The target is a 2Fe-2S iron-sulfur cluster-binding protein from Pectobacterium.

Target sequence: MKMAVYKVKDVATRTEIEVPDDVYILDAFEEAGVDLPYSCRAGACSSCVALRISGQVDQSDASFLDDIQKKYFVLLCSAYPQSDCVIKSGVEELLTEVDFDKLENGWELISGFENESS

Starting minibinder sequence: PPAAEELLEKVVERFKLRAELQFFDNEEVREEVKEFIEEMGERVRAGEPDEEEIEEEEERLAEKMDDEDRDIFIALIEEFRAMLEMIREMRQSN

The two are predicted to dock like this:
């Protein structure tokens, strides 16, 4: 049975690994010997949060991030890759510093194009 | 066509916001990347292809960055360029 496998690069640790589309990104990095931040591992906290630099993920299992936050951030413990991705791990404090109302307004200006499937 | 022009404007603004976030800790790099994104968008608006001038500016910016910022920059611009090519194709197919 052939599974899609994507390259996921973390710029913070400067590591790149292959992650099947049915394996959580955090789990794949740990199997590769790269320890990334986490706490709950259930998508219910922000300790495993990373910036989504490029690429797509499925993080429908994540409950801590709202729909706008999910456009910019990824909970690595509950996200599957859907394409080759570049992420930046270790950005939990950034999550508390960002003005999401400002980001939401900017996102909404891309009406119809980016709003169809979040 | 008006739809392609509206999409171009929105895509440029989206990527400027992404640069704002992805280069949060480095204001100088952040502002230069945002300006580069605007410049790339202006060339598409004018119907001009990316040329050596854009490649030279991209290299100049990348050389000023540390390894982490450079990786972020490359990844961001590759995605942006792909969306710009889609817009160019929309303008050409009609």
């Amino acid at each position: 049975m052939k599974m899609a496998v994507y390259k996921v690069k973390d710029v913070a640790t400067r590591t790149e690994i292959e992650v099947p589309d049915d394996v959580y990104i955090l789990d794949a990095f740990e199997e590769a010997g790269v320890d990334l931040p986490y706490s709950c591992r259930a998508g219910a906290c922000s300790s495993c949060v990373a910036l989504r630099i490029s690429g797509q993920v499925d993080q429908s299992d994540a409950s801590f991030l709202d729909d706008i936050q999910k456009k910019y951030f990824v909970l690595l413990c509950s996200a599957y890759p859907q394409s080759d991705c570049v992420i930046k791990s270790g950005v939990e404090e950034l999550l508390t510093e960002v003005d999401f109302d400002k980001l939401e307004n900017g996102w909404e200006l891309i009406s119809g194009f980016e709003n169809e499937s979040s | 066509p008006p739809a392609a022009e509206e999409l171009l404007e929105k895509v440029v603004e989206r990527f400027k916001l992404r640069a704002e976030l992805q280069f949060f800790d480095n204001e100088e790099v952040r502002e230069e990347v945002k300006e580069f994104i605007e410049e790339m968008g202006e060339r598409v608006r004018a119907g001009e292809p990316d040329e050596e001038e854009i490649e030279e500016e991209e290299e100049r910016l990348a050389e000023k960055m540390d390894d982490e910022d450079r990786d972020i920059f490359i990844a961001l611009i590759e995605e942006f360029r792909a969306m710009l090519e889609m817009i160019r194709e929309m303008r050409q197919s009609n």

Every structure and every effect on binding described here is a computational prediction, not a measurement.

The first mutant combines K10D, L17E and R18Y in helix 1 of the binder, and it ranks far worse than the starting design. In the parent, L17 lies against target G106, R18 hydrogen-bonds to the backbone of target I53, and K10 has no lasting partner. The mutant cannot be placed on the target with confidence, so its contacts are unknown. A carboxylate in place of leucine and the loss of the arginine are both plausible costs, but their shares cannot be separated.

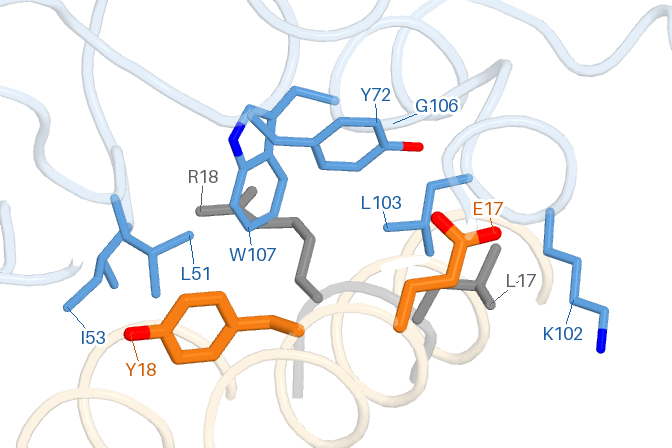
Binder substitutions R18Y and L17E near target I53, Y72 and G106, with old side chains in gray, new ones in orange and target residues in blue. Each close-up shows one of several predicted models, with close polar atoms joined by dashes; the text goes by what most predictions agree on, which may be fewer bonds.

With E79R, in binder helix 4, predicted binding is much weaker. The parent's glutamate rests against target S54, whereas the arginine mutant yields no reliable model of the complex. A longer, positively charged side chain may be hard to accommodate beside this target strand.

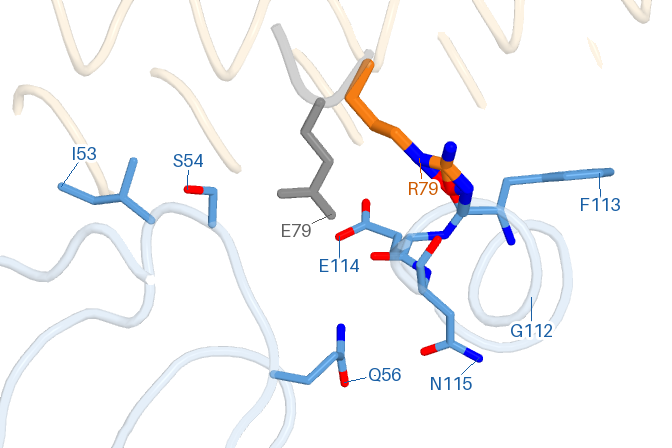
Binder substitution E79R, with target I53, S54 and F113 among the residues shown.

E79D improves the modelled interface. Aspartate keeps the charge but is shorter by a methylene, and it only grazes target I53, S54 and G55. Elsewhere, binder R18 is no longer close to the similarly charged target R52, while binder L21 leaves target F73 and binder Q22 loses a hydrogen bond to the R52 backbone. Since little is gained directly, the benefit may come from a shorter side chain letting the helices settle differently. This mutant becomes the parent.

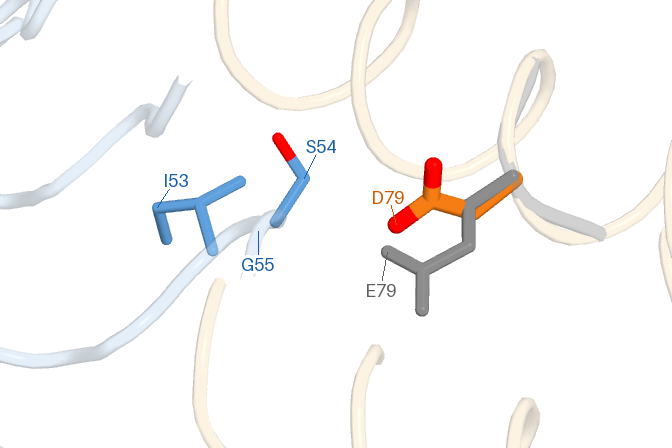
Binder substitution E79D beside target I53, S54 and G55, with the old binder superimposed on the new pose.

The mutant carrying E20D, L21M and E85A ranks far below the parent. Binder positions 20 and 85 make no consistent contact before or after. At position 21, in helix 1, methionine keeps the leucine's contact with target Y72 but exchanges V98 for L103, and binder R18 comes away from Y72. The altered fit in this hydrophobic patch may contribute, although the other substitutions could also act through the binder's own helices.

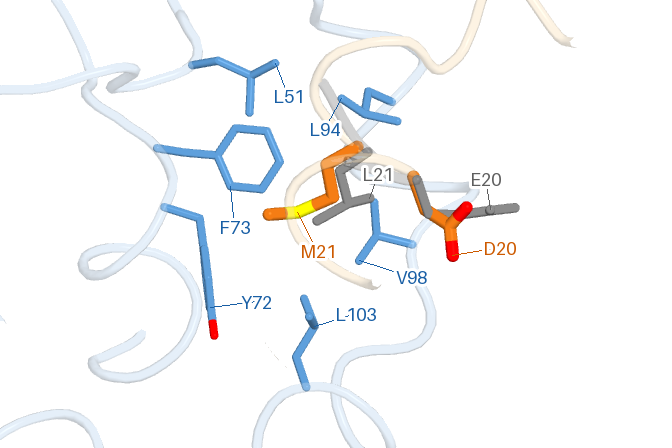
Binder substitutions L21M and E20D near target Y72, V98 and L103, with the old binder superimposed on the new pose.

L21M on its own gives weaker predicted binding. The methionine reaches target Y72, F73 and L103, and again gives up V98. Branched leucine probably suits this patch better than a flexible, linear side chain does. The decline is smaller than in the preceding mutant, which suggests that E20D, E85A or both add a cost there.

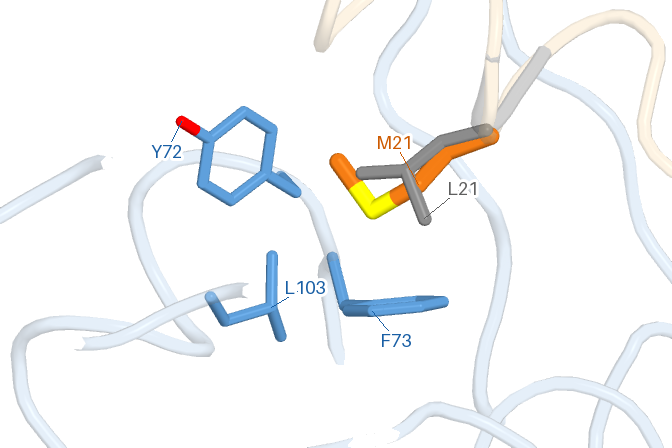
Binder substitution L21M among target Y72, F73 and L103, with the old binder superimposed on the new pose.

R14Y, in binder helix 1, strengthens predicted binding. The arginine, which meets target W107 in the starting design, has no persistent partner in the current parent. Tyrosine settles against target Y72, G106, L109 and I110. This surface is largely nonpolar, and the absence of a side chain at G106 likely leaves room for a flat ring. Binder L17 also gains target Y72 and K102, while binder R18 loses Y72 and binder L21 loses V98. The substitution is carried forward.

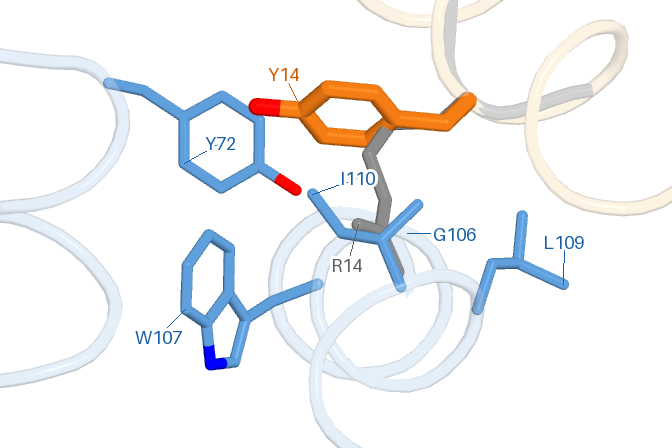
Binder substitution R14Y among target Y72, G106, L109 and I110, with the old binder superimposed on the new pose.

When A75I, D79H and M86R are made together in binder helix 4, the design ranks better. Isoleucine keeps the alanine's contact with target V86 and extends to I53, plausibly filling space over these hydrophobic strand residues. H79 brushes target I53 and S54 as the aspartate did, and R86 lies against target F113 as the methionine did. Binder R18 moves its hydrogen bond from the backbone of target I53 to that of R52, close to that residue's positive charge, and regains Y72. Binder F24 loses target L51 and K88. A75I offers the most visible explanation, but it is not tested alone, and all three substitutions pass into the new parent.

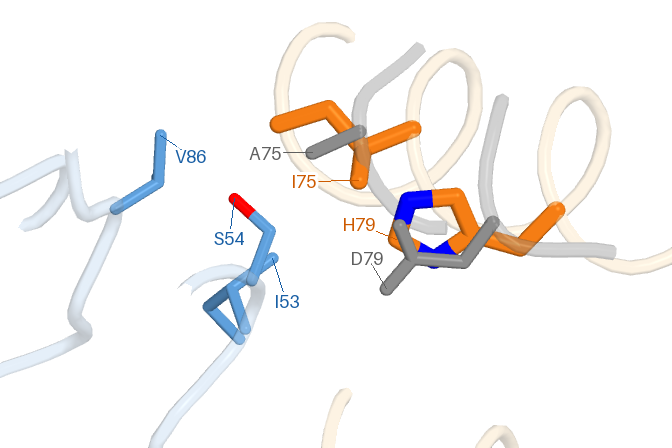
Binder substitutions A75I and D79H beside target I53, S54 and V86.

R91L leaves the ranking essentially unchanged. Neither side chain engages the target from this position near the end of binder helix 4, so the added hydrophobicity has nothing to cover. A new contact between binder F24 and target V91 brings no evident benefit, and the parent is retained.

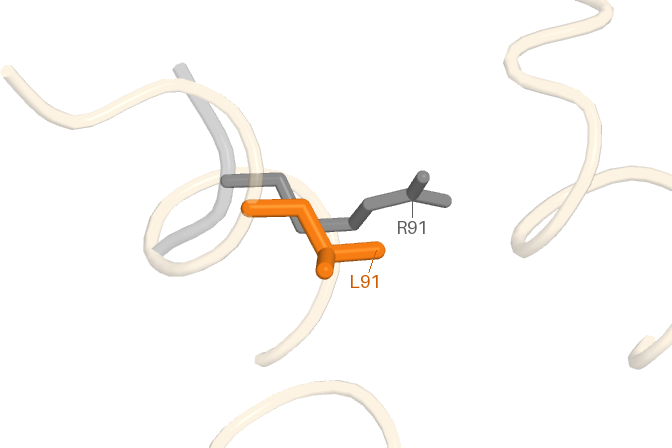
Binder substitution R91L, with no target residue near enough to be drawn.

With R18L, E20N and Q22A in binder helix 1, the modelled interface deteriorates sharply. L18 still touches target Y72, but a leucine side chain cannot hydrogen-bond to the R52 backbone. N20 loses the glutamate's salt bridge to target K102. A22 keeps the main-chain hydrogen bond to target K88 and gives up the contact with I53. Binder Y14 also leaves target L109 and forms a hydrogen bond to Y72, from which binder L17 separates. Removing several polar anchors at once probably loosens the helix, though no single substitution can be blamed.

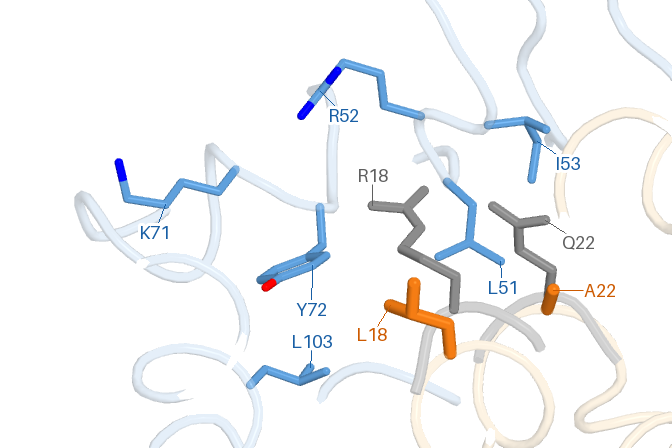
Binder substitutions R18L and Q22A near target R52, I53 and Y72.

The E68W mutant ranks worse. At the start of binder helix 4, the parent's glutamate touches target V11 and forms a salt bridge with K88. Tryptophan loses that bridge and spreads over target K9, V11, R14, T15 and E16, and the binder shifts on the target. In the new pose, binder Y14 loses target L109, L17 loses Y72, and R18 loses its bond to the R52 backbone. Broader contact with a mostly polar surface apparently does not repay the lost charge pair and the disturbance of helix 1.

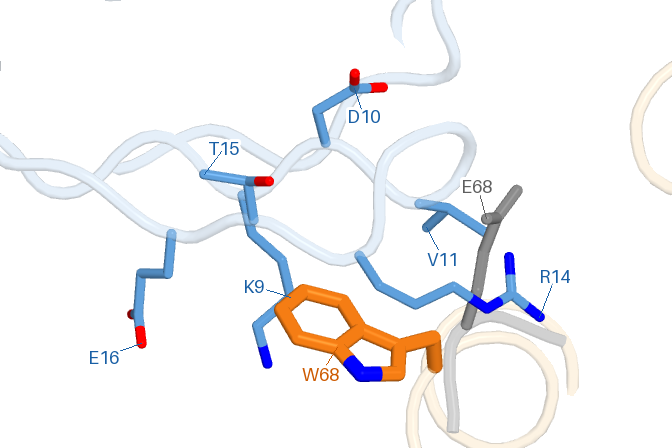
Binder substitution E68W against target K9, V11, R14, T15 and E16, with the old binder superimposed on the new pose.

Predicted binding is about the same with D67E. The aspartate, in binder helix 4, rests against target R14, and the longer glutamate forms a salt bridge with it. An ion pair at the rim may gain little over the interactions with water that it replaces. The substitution is not kept.

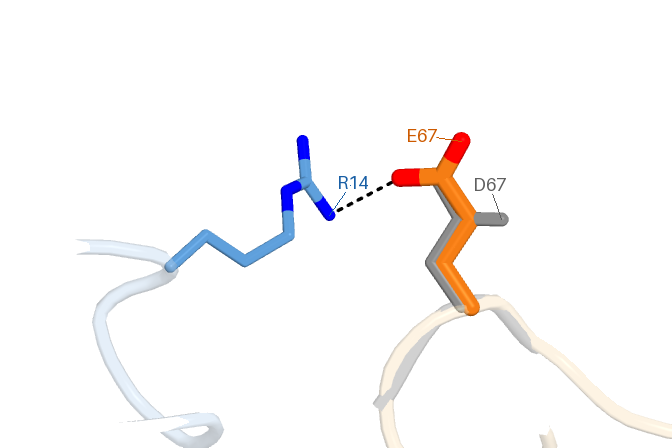
Binder substitution D67E beside target R14.

Combining Y14M, D25W and I75L makes predicted binding far weaker. M14 meets target W107 and I110, abandoning the tyrosine's contacts with Y72, G106 and L109. In the binder loop after helix 1, W25 trades a salt bridge to target K88 for contact with V91 and L94. L75 reaches the same target residues as isoleucine, I53 and V86. Binder E20 also loses its bridge to target K102, and the hydrogen bond from binder R18 returns to the target I53 backbone. The missing ring and salt bridges are the likeliest causes, consistent with the earlier gain from R14Y.

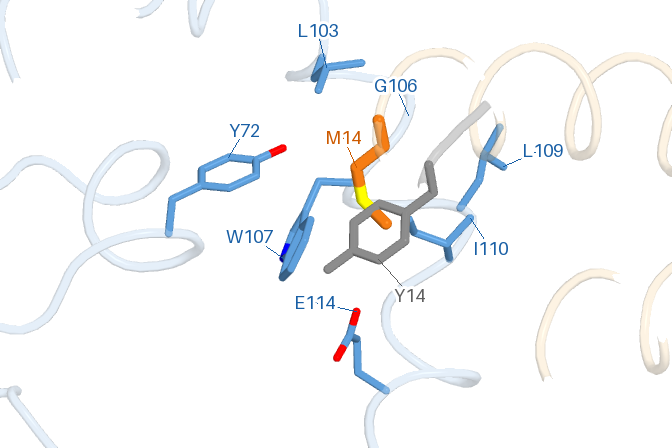
Binder substitution Y14M among target Y72, G106, W107, L109 and I110.

Q22A alone makes no appreciable difference to the ranking, and the parent stays. The glutamine's contact with target I53 disappears, but the hydrogen bond to target K88 survives because it uses the binder's main chain. Binder L21 picks up target L51. The glutamine thus seems dispensable, which points to R18L, E20N or both in the earlier mutant that contained Q22A.

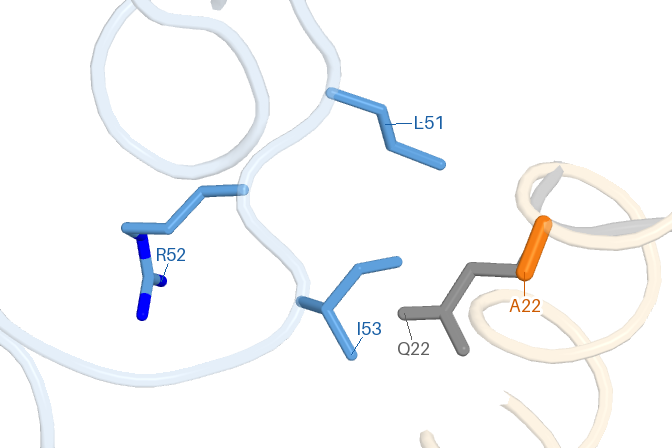
Binder substitution Q22A near target L51, R52 and I53.

The mutant with K10Y, E13N and E68W ranks much worse than the parent. In binder helix 1, Y10 lies against target L109 as the lysine did, and N13 loses the glutamate's faint contact with that residue. W68 again gives up the salt bridge to target K88 and shifts the pose, with the same losses along helix 1. The decline exceeds that of E68W alone, so the other substitutions probably add a cost that their contacts do little to explain.

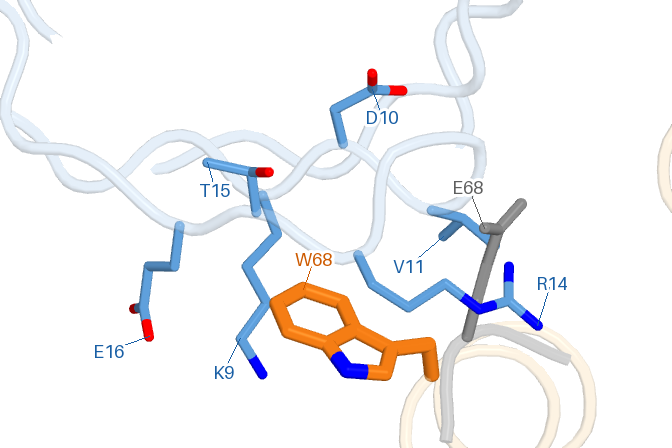
Binder substitution E68W alongside target K9, V11, R14, T15 and E16, with the old binder superimposed on the new pose.

V11G causes a large deterioration in the modelled interface. Valine and glycine alike make only marginal contact with target I110, so direct contact does not account for it. Glycine favors helices poorly and removes a side chain that may brace binder helix 1. In keeping with this, contacts loosen further along that helix: Y14 parts from target L109, L17 from Y72, and E20 from K102.

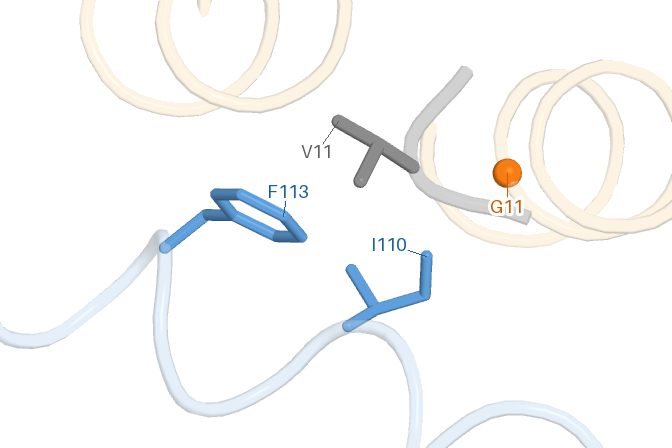
Binder substitution V11G near target I110 and F113.

Predicted binding is weaker with R18L, M83L and E89A. L18 again keeps target Y72 and loses the hydrogen bond to the R52 backbone. In binder helix 4, L83 adds target I110 and E114 to the methionine's contact with F113, while position 89 stays clear of the target. Binder Y14, L17 and E20 lose target L109, Y72 and K102, respectively. R18L is shared with an earlier mutant that ranks poorly and is the natural suspect, but it is not isolated here.

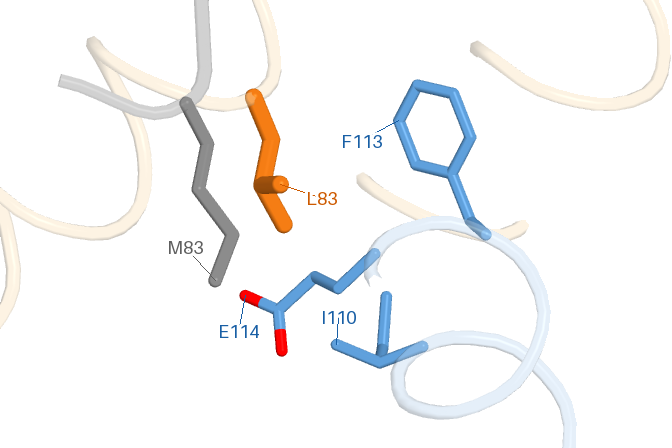
Binder substitution M83L beside target I110, F113 and E114.

R18E ranks far worse. The parent's arginine sits close to target R52, so reversing its charge might be expected to help. However, glutamate forms no salt bridge with R52 and cannot donate the hydrogen bond to its backbone, keeping only the contact with target Y72. Binder Y14, L17 and E20 lose the same partners as in the preceding mutant. The arginine's hydrogen bond and reach appear to outweigh any repulsion, a reading that also fits the leucine and tyrosine mutants at this position.

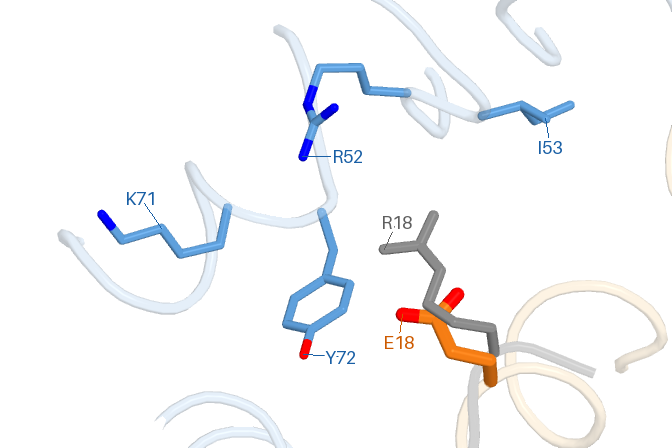
Binder substitution R18E near target R52, I53, K71 and Y72.

The best design overall is the parent established by A75I, D79H and M86R. It differs from the starting design by R14Y, A75I, E79H (by way of aspartate) and M86R, ranks far better, and has a confidently predicted interface.

Final sequence: PPAAEELLEKVVEYFKLRAELQFFDNEEVREEVKEFIEEMGERVRAGEPDEEEIEEEEERLAEKMDDEDRDIFIILIEHFRAMLERIREMRQSN

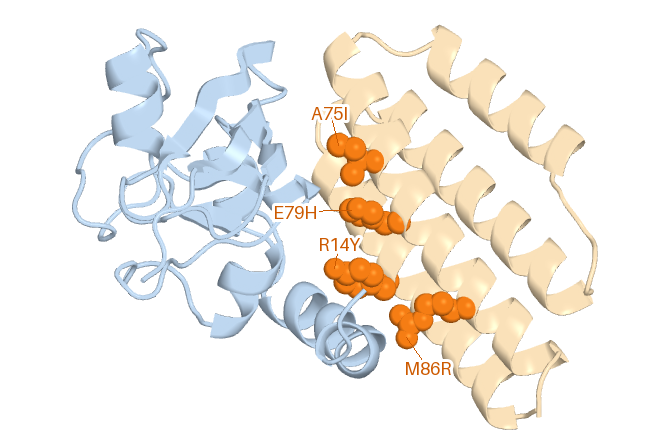
The final complex, with the target in pale blue, the binder in pale orange and side chains that differ from the start as orange spheres.

The predictions favor a binder whose helix 1 covers the target's nonpolar helical surface. Position 14 is best served by an aromatic ring against target Y72, G106, L109 and I110. Leucine at 17 lies against Y72 and K102, and leucine is preferred to methionine at 21, among Y72, L94, V98 and L103. Arginine at 18 is favored, apparently for its hydrogen bond to the target backbone. On helix 4, isoleucines at 72 and 75 cover target V11, I53 and V86, although the evidence for I75 comes from a combined mutant. Binder L7, M83 and R86 meet target F113, and position 79 does best with a side chain of modest reach.

Acidic binder residues complete the modelled interface: E20 pairs with target K102, D25 and E68 with K88, and D71 with K9. Positions 22, 67 and 91 tolerate the substitutions tried, without gain. The predictions disfavor glycine at 11, charge reversal at 18, arginine at 79 and tryptophan at 68, and they give no support to trading a salt bridge for a wider patch of contact.